# Changes to a minibinder against an Lsr2-like DNA bridging protein

The target was the Lsr2-like DNA bridging protein from Caudoviricetes.

Target sequence: MRVAQFKQEPGDYEVRLEEVGPHASPVAVAAAAYRCMLDHGIRPDTFDPAGREIQAPTAVCHFRPRQIRN

Starting binder: SKEEREIIEKVIKILKEGIEKVKKAKNIEEIKKIMKEVIDKIQKVLGGKLENLQRQVRMLKDPLNMVGEDNFEEVKEGFIEVLEIAAELAELE

All structures and outcomes were computed predictions, and none was measured in a lab.

## 1. V75H/L89K

Summary for V75H/L89K: a large predicted setback. On binder helix 4, V75 had grazed target S25 and V27, while L89 had rested against target R43, P44 and D45. The mutant could not be placed reliably, so its contacts were unknown. More polar side chains may have suited these spots poorly, but neither change was isolated. The starting binder remained the working design.

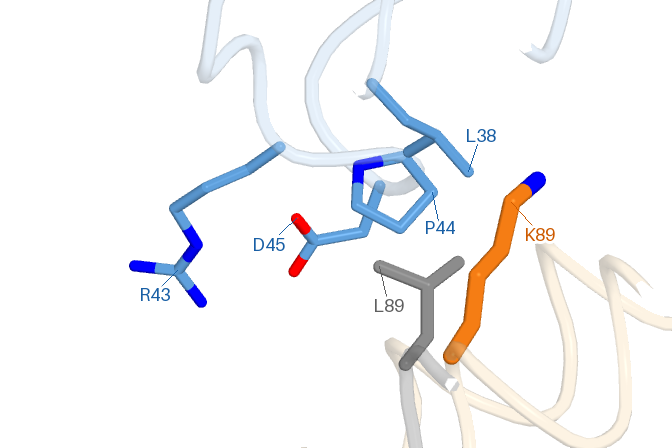
L89K near target L38, R43, P44 and D45, with the old side chain gray, the new one orange and target residues blue. Each close-up shows one of several predicted models, with close polar atoms joined by dashes; the text follows the consensus of the predictions, so the two can differ.

## 2. D40K

Introduced into the working design, D40K produced no net change in predicted binding. Neither side chain at this position on binder helix 2 touched the target consistently, which probably explained why reversing the charge mattered little. D40 was retained.

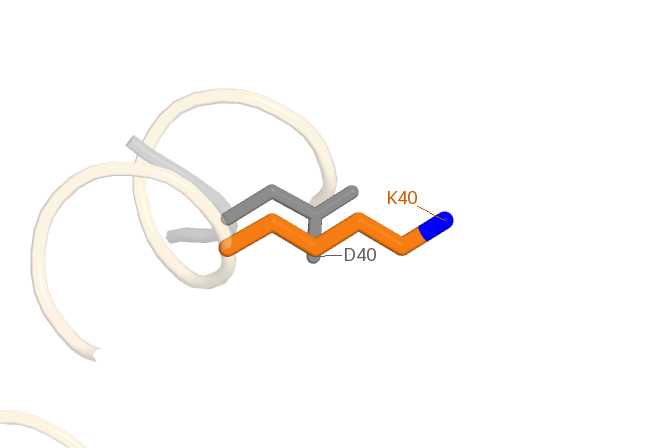
D40K, with no target residue close enough to draw.

## 3. Q56I

The predicted affinity of the Q56I mutant came out ahead of the working design. Q56, on binder helix 3, had leaned on target D45, whereas isoleucine only brushed target R43 and D45. Elsewhere, binder E74 gained packing against target S25 and A28, binder D70 lost its hydrogen bond to S25, and binder D62 approached the similarly charged target D48. These mixed shifts did not clearly explain the gain. Q56I was carried forward.

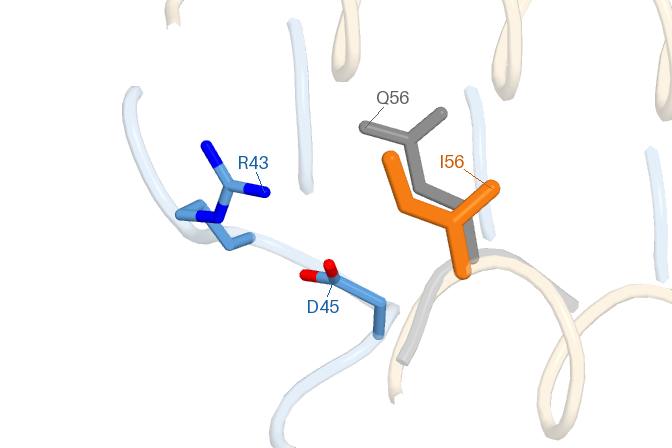
Q56I beside target R43 and D45.

## 4. E81L/L89M

Summary for E81L/L89M: neutral in the prediction. On binder helix 4, L81 kept the contact with target A31 and replaced the salt bridge to target R35 with packing. M89 preserved leucine's contacts with target R43, P44 and D45 and also reached L38. A flexible hydrophobic residue of similar size seemed acceptable there, although the effects could have offset each other. Neither change was kept.

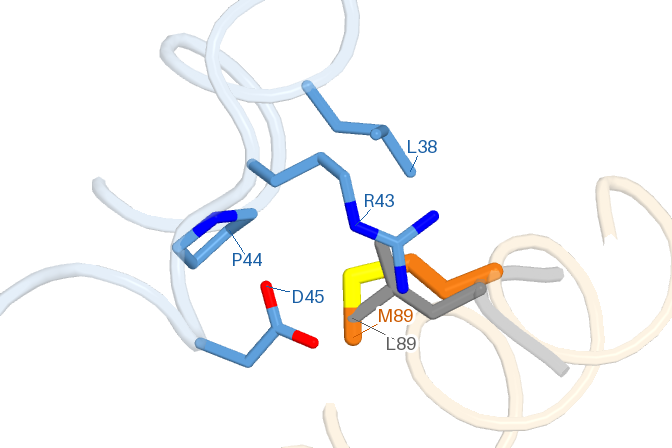
L89M with target L38, R43, P44 and D45.

## 5. E74Q/I85K

Introduced into the working design, E74Q/I85K produced a large loss in predicted binding. On binder helix 4, E74 had lain against target A24, S25 and A28; Q74 stayed on A24 and hydrogen-bonded to the S25 backbone. Binder I85 had contacted target Y34 and R35, but K85 lay against R35 and L38, and binder E88 lost both its R35 salt bridge and its L38 contact.

Placing a positive charge beside the target's arginine, while giving up hydrophobic contact with its tyrosine, was a plausible cause, though E74Q could have contributed. The pair was dropped.

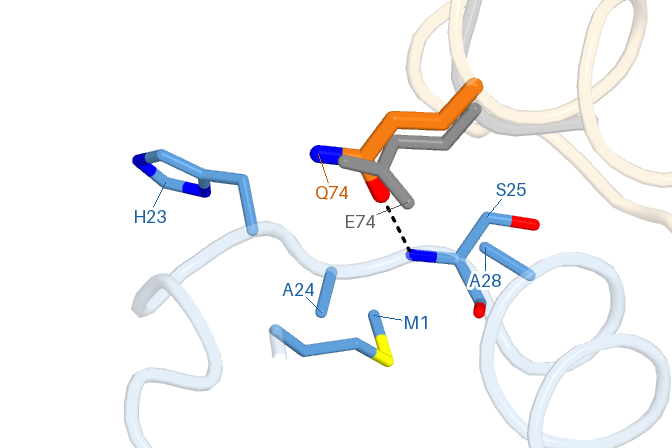
E74Q near target H23, A24, S25 and A28.

## 6. L92M

Set against the working design, the modelled affinity of L92M came out even. L92, at the end of binder helix 4, had skimmed target R43, and methionine lightly touched target L38 and R43. Such marginal contacts probably contributed little, and L92 stayed.

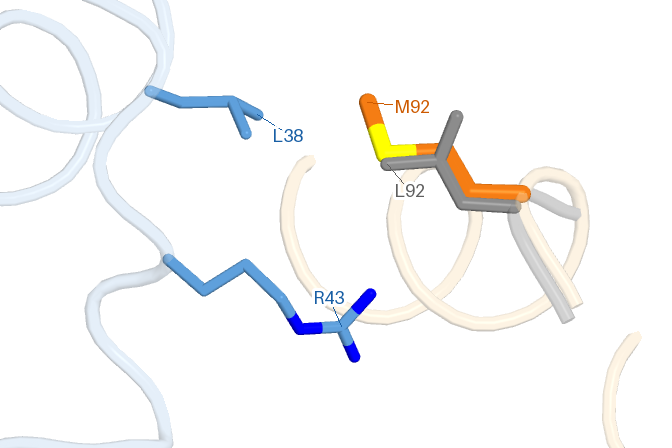
L92M beside target L38 and R43.

## 7. R55L/I85F

Summary for R55L/I85F: a large computed setback. R55, on binder helix 3, had lain against target D45 and T46 and formed a salt bridge with D45, despite the positive target R43 nearby. Binder I85 had sat against target Y34 and R35. No dependable bound arrangement emerged for the mutant. Leucine could not supply the salt bridge, and phenylalanine might have crowded the target helix, but both explanations remained inferences. Neither change was adopted.

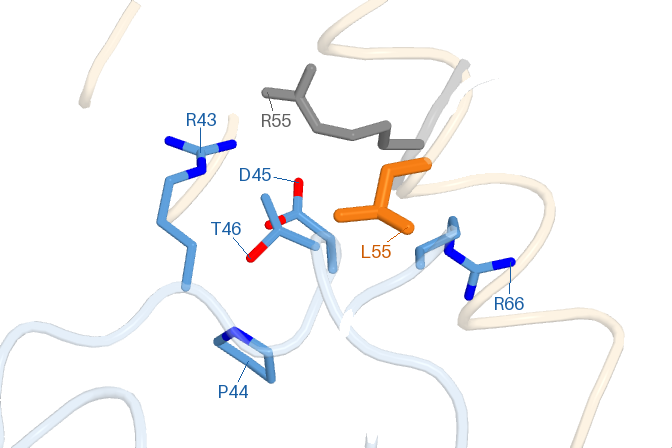
R55L laid onto the earlier design's pose, with target R43, P44, D45, T46 and R66.

## 8. I7A/I85V

Added to the working design, I7A/I85V left predicted binding about the same. Position 7, on binder helix 1, had no lasting target contact in either form. Binder V85 maintained the contacts with target Y34 and R35 and added L38, while binder E81 gained packing against R35. A smaller branched hydrophobic residue therefore appeared sufficient at 85. The working design was left as it was.

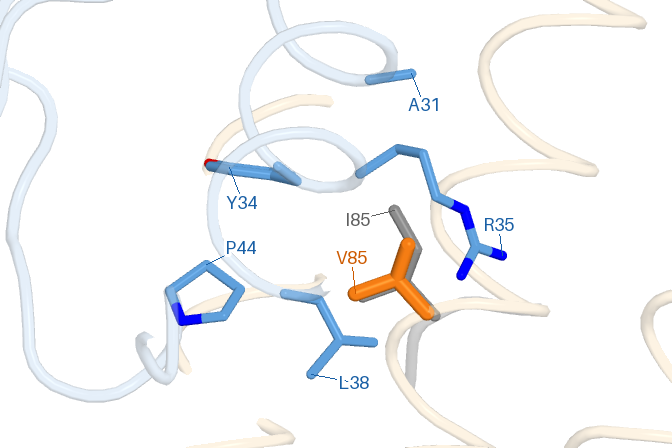
I85V among target A31, Y34, R35, L38 and P44.

## 9. I56Y/E81I

The predicted affinity of I56Y/E81I came out far behind the working design. Binder Y56 lost isoleucine's light contacts with target R43 and D45. Binder I81 still met target A31 but lacked the salt bridge to R35. Binder E74 also came away from target S25 and A28, and target L38 contacted binder L89 instead of E88.

Since mutant 4 had tolerated losing the same salt bridge, the bulk of tyrosine or the branched shape of isoleucine seemed a likelier cause. Both changes were discarded.

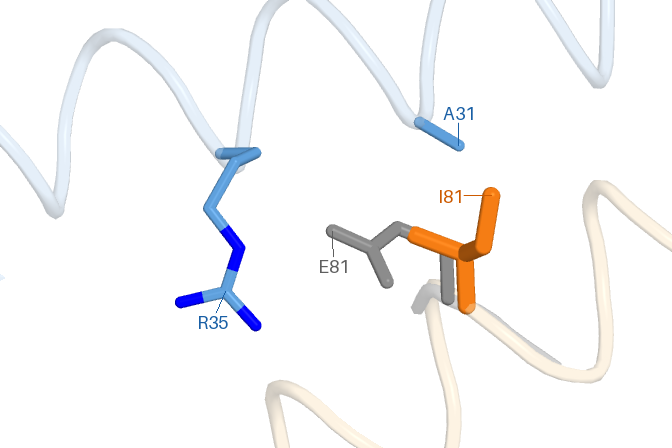
E81I facing target A31 and R35.

## 10. E9K

Summary for E9K: a neutral change in predicted binding. On binder helix 1, neither glutamate nor lysine engaged the target steadily, so this charge reversal apparently fell outside the interface. It was not carried forward.

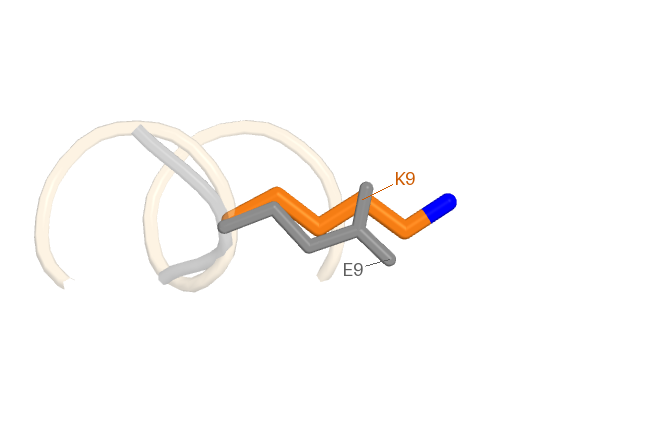
E9K, with no target residue near enough to show.

## 11. L50H/R58M

Introduced into the working design, L50H/R58M produced a gain in predicted binding. Position 50, in a binder loop, had no persistent target contact before or after. On binder helix 3, R58 had pressed against target R66, bringing positive charges together, and M58 kept that contact without the charge. Relief of repulsion was the likeliest explanation, although no mutant separated it from an effect of L50H. Both changes joined Q56I in the working design.

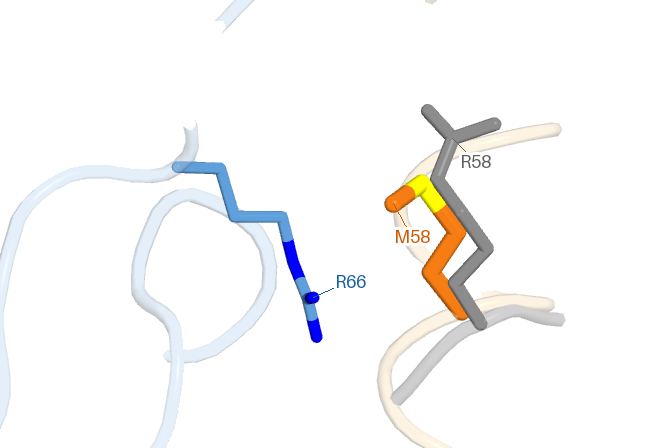
R58M beside target R66.

## 12. E81M/V82E

Set against the new working design, the computed affinity of E81M/V82E came out behind. Binder M81 stayed on target A31 without the R35 salt bridge. Next to it on helix 4, E82 contacted target A31 and Y34, as valine had. Binder D62 gained a hydrogen bond to Y34 and moved away from target D48. The cost of placing a carboxylate against alanine and an aromatic ring may have outweighed those shifts, though V82E was not tested alone. The pair was set aside.

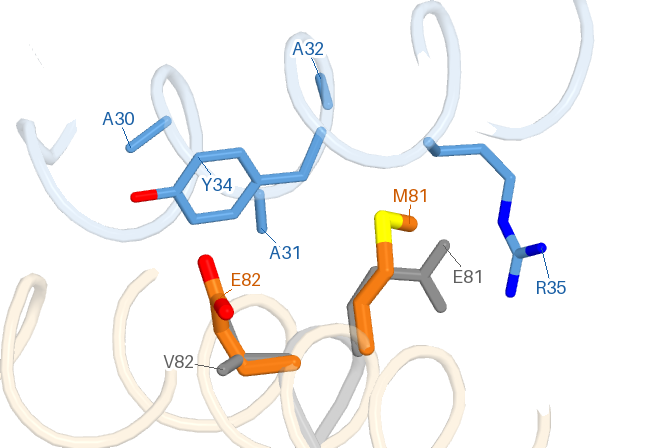
V82E and E81M with target A30, A31, A32, Y34 and R35.

## 13. I8V/L92M

Summary for I8V/L92M: no clear predicted difference. Position 8, on binder helix 1, made no regular target contact with either residue. Binder M92 settled against target L38, where leucine had only grazed L38 and R43. As in mutant 6, methionine seemed to offer little at this edge, and neither change was kept.

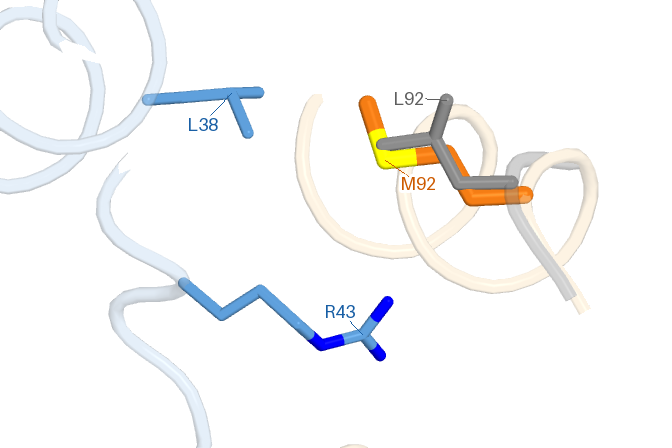
L92M near target L38 and R43.

## 14. E74K/E93D

Made in the working design, E74K/E93D produced no net change in modelled binding. Binder E74's packing against target A24, S25 and A28 dwindled to light contact between K74 and S25 and A28. At the binder's C terminus, D93 preserved the salt bridge to target R43. This suggested that a shorter acid sufficed and that position 74 was permissive, pointing further toward I85K in mutant 5. Both glutamates were retained.

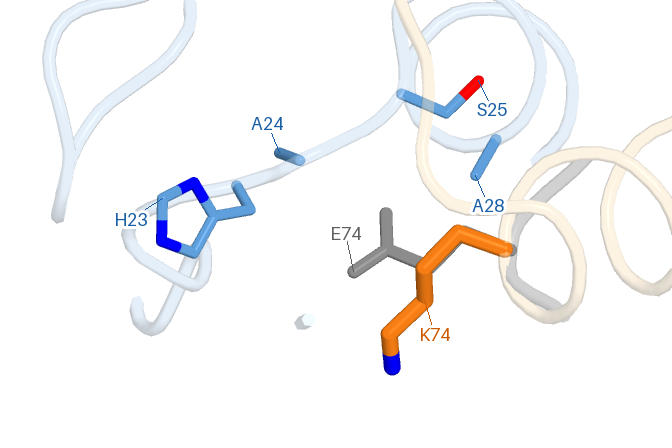
E74K near target H23, A24, S25 and A28.

## 15. E51P

The expected affinity of E51P came out level with the working design. E51 had touched target I68, and proline made no stable target contact, so that interaction appeared dispensable. The position lay at the start of binder helix 3, where proline is generally easier to accommodate than in mid-helix. E51 stayed.

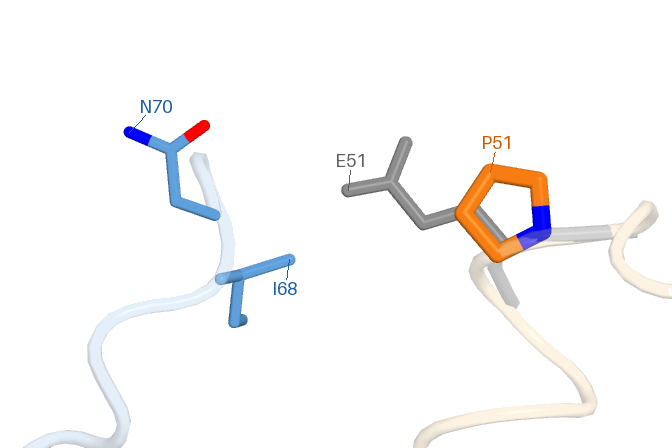
E51P with target I68 and N70.

## 16. E81K

Summary for E81K: a neutral change by prediction. Binder K81 kept the contact with target A31 and lost the salt bridge to target R35. This single change gave the clearest evidence that the bridge was not essential, and suggested that its loss alone did not explain mutants 9 and 12. The change was not adopted.

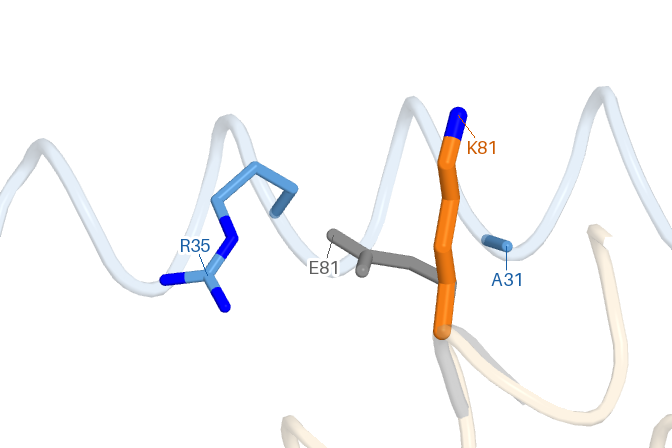
E81K facing target A31 and R35.

## 17. F79Y/L89W

Introduced into the working design, F79Y/L89W produced a large loss in predicted binding. On binder helix 4, Y79 met target V27 as phenylalanine had. W89 kept target P44 but exchanged R43 and D45 for Y34, M37, L38 and F47, and hydrogen-bonded to the target I42 backbone.

Contacts along binder helix 3 shifted too. M58 lost target R66, M59 lost target P44, and R55 left target T46 for P44 and a salt bridge with D48, nearing the positive R66. Tryptophan may have wedged in at the expense of the surrounding fit, although the new hydroxyl at 79 could also have been costly. Neither change was kept.

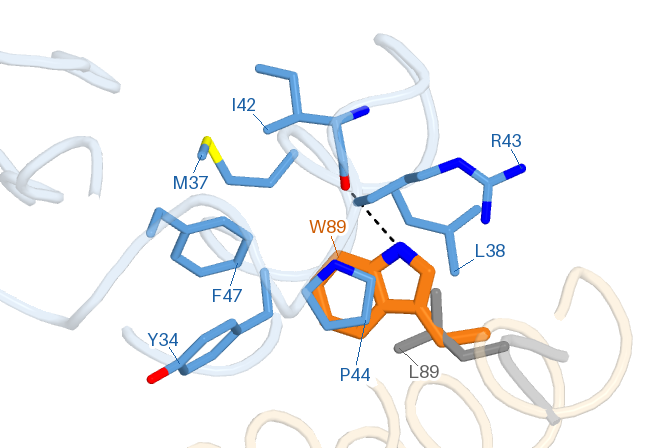
L89W among target Y34, M37, L38, I42, R43, P44 and F47.

## The final design and what the predictions favored

The best design was L50H/Q56I/R58M, whose predicted binding was far better than that of the starting binder.

Final sequence: SKEEREIIEKVIKILKEGIEKVKKAKNIEEIKKIMKEVIDKIQKVLGGKHENLQRIVMMLKDPLNMVGEDNFEEVKEGFIEVLEIAAELAELE

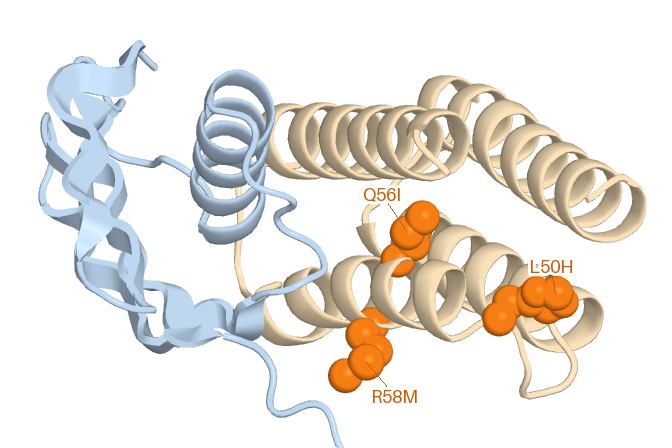
The final complex, with the target pale blue, the binder pale orange and side chains that differ from the start as orange spheres.

The predictions favored a hydrophobic face on binder helices 3 and 4. F79, V82 and I85 covered the target helix at V27, A31 and Y34, while binder M59 and L89 met the target loop around P44 and D45. Binder M66 lay against target P26, A30, P49 and R52, though neither it nor M59 was varied. Valine at 85 and methionine at 89 were tolerated. Mutants with lysine or a large aromatic at either position, or glutamate at 82, fell behind, always alongside another change.

On binder helix 3, the predictions favored isoleucine at 56 and, together with L50H, an uncharged methionine at 58 opposite target R66. Pairs containing R55L or I56Y fared much worse. Binder acids at 81, 88 and 93 paired with target R35 and R43, but the charge at 81 was dispensable, and positions 51, 74 and 92 also appeared permissive. Overall, the predictions favored moderately sized nonpolar side chains at the center of the interface, without added charge or bulk there, and a neutral side chain packed against target R66.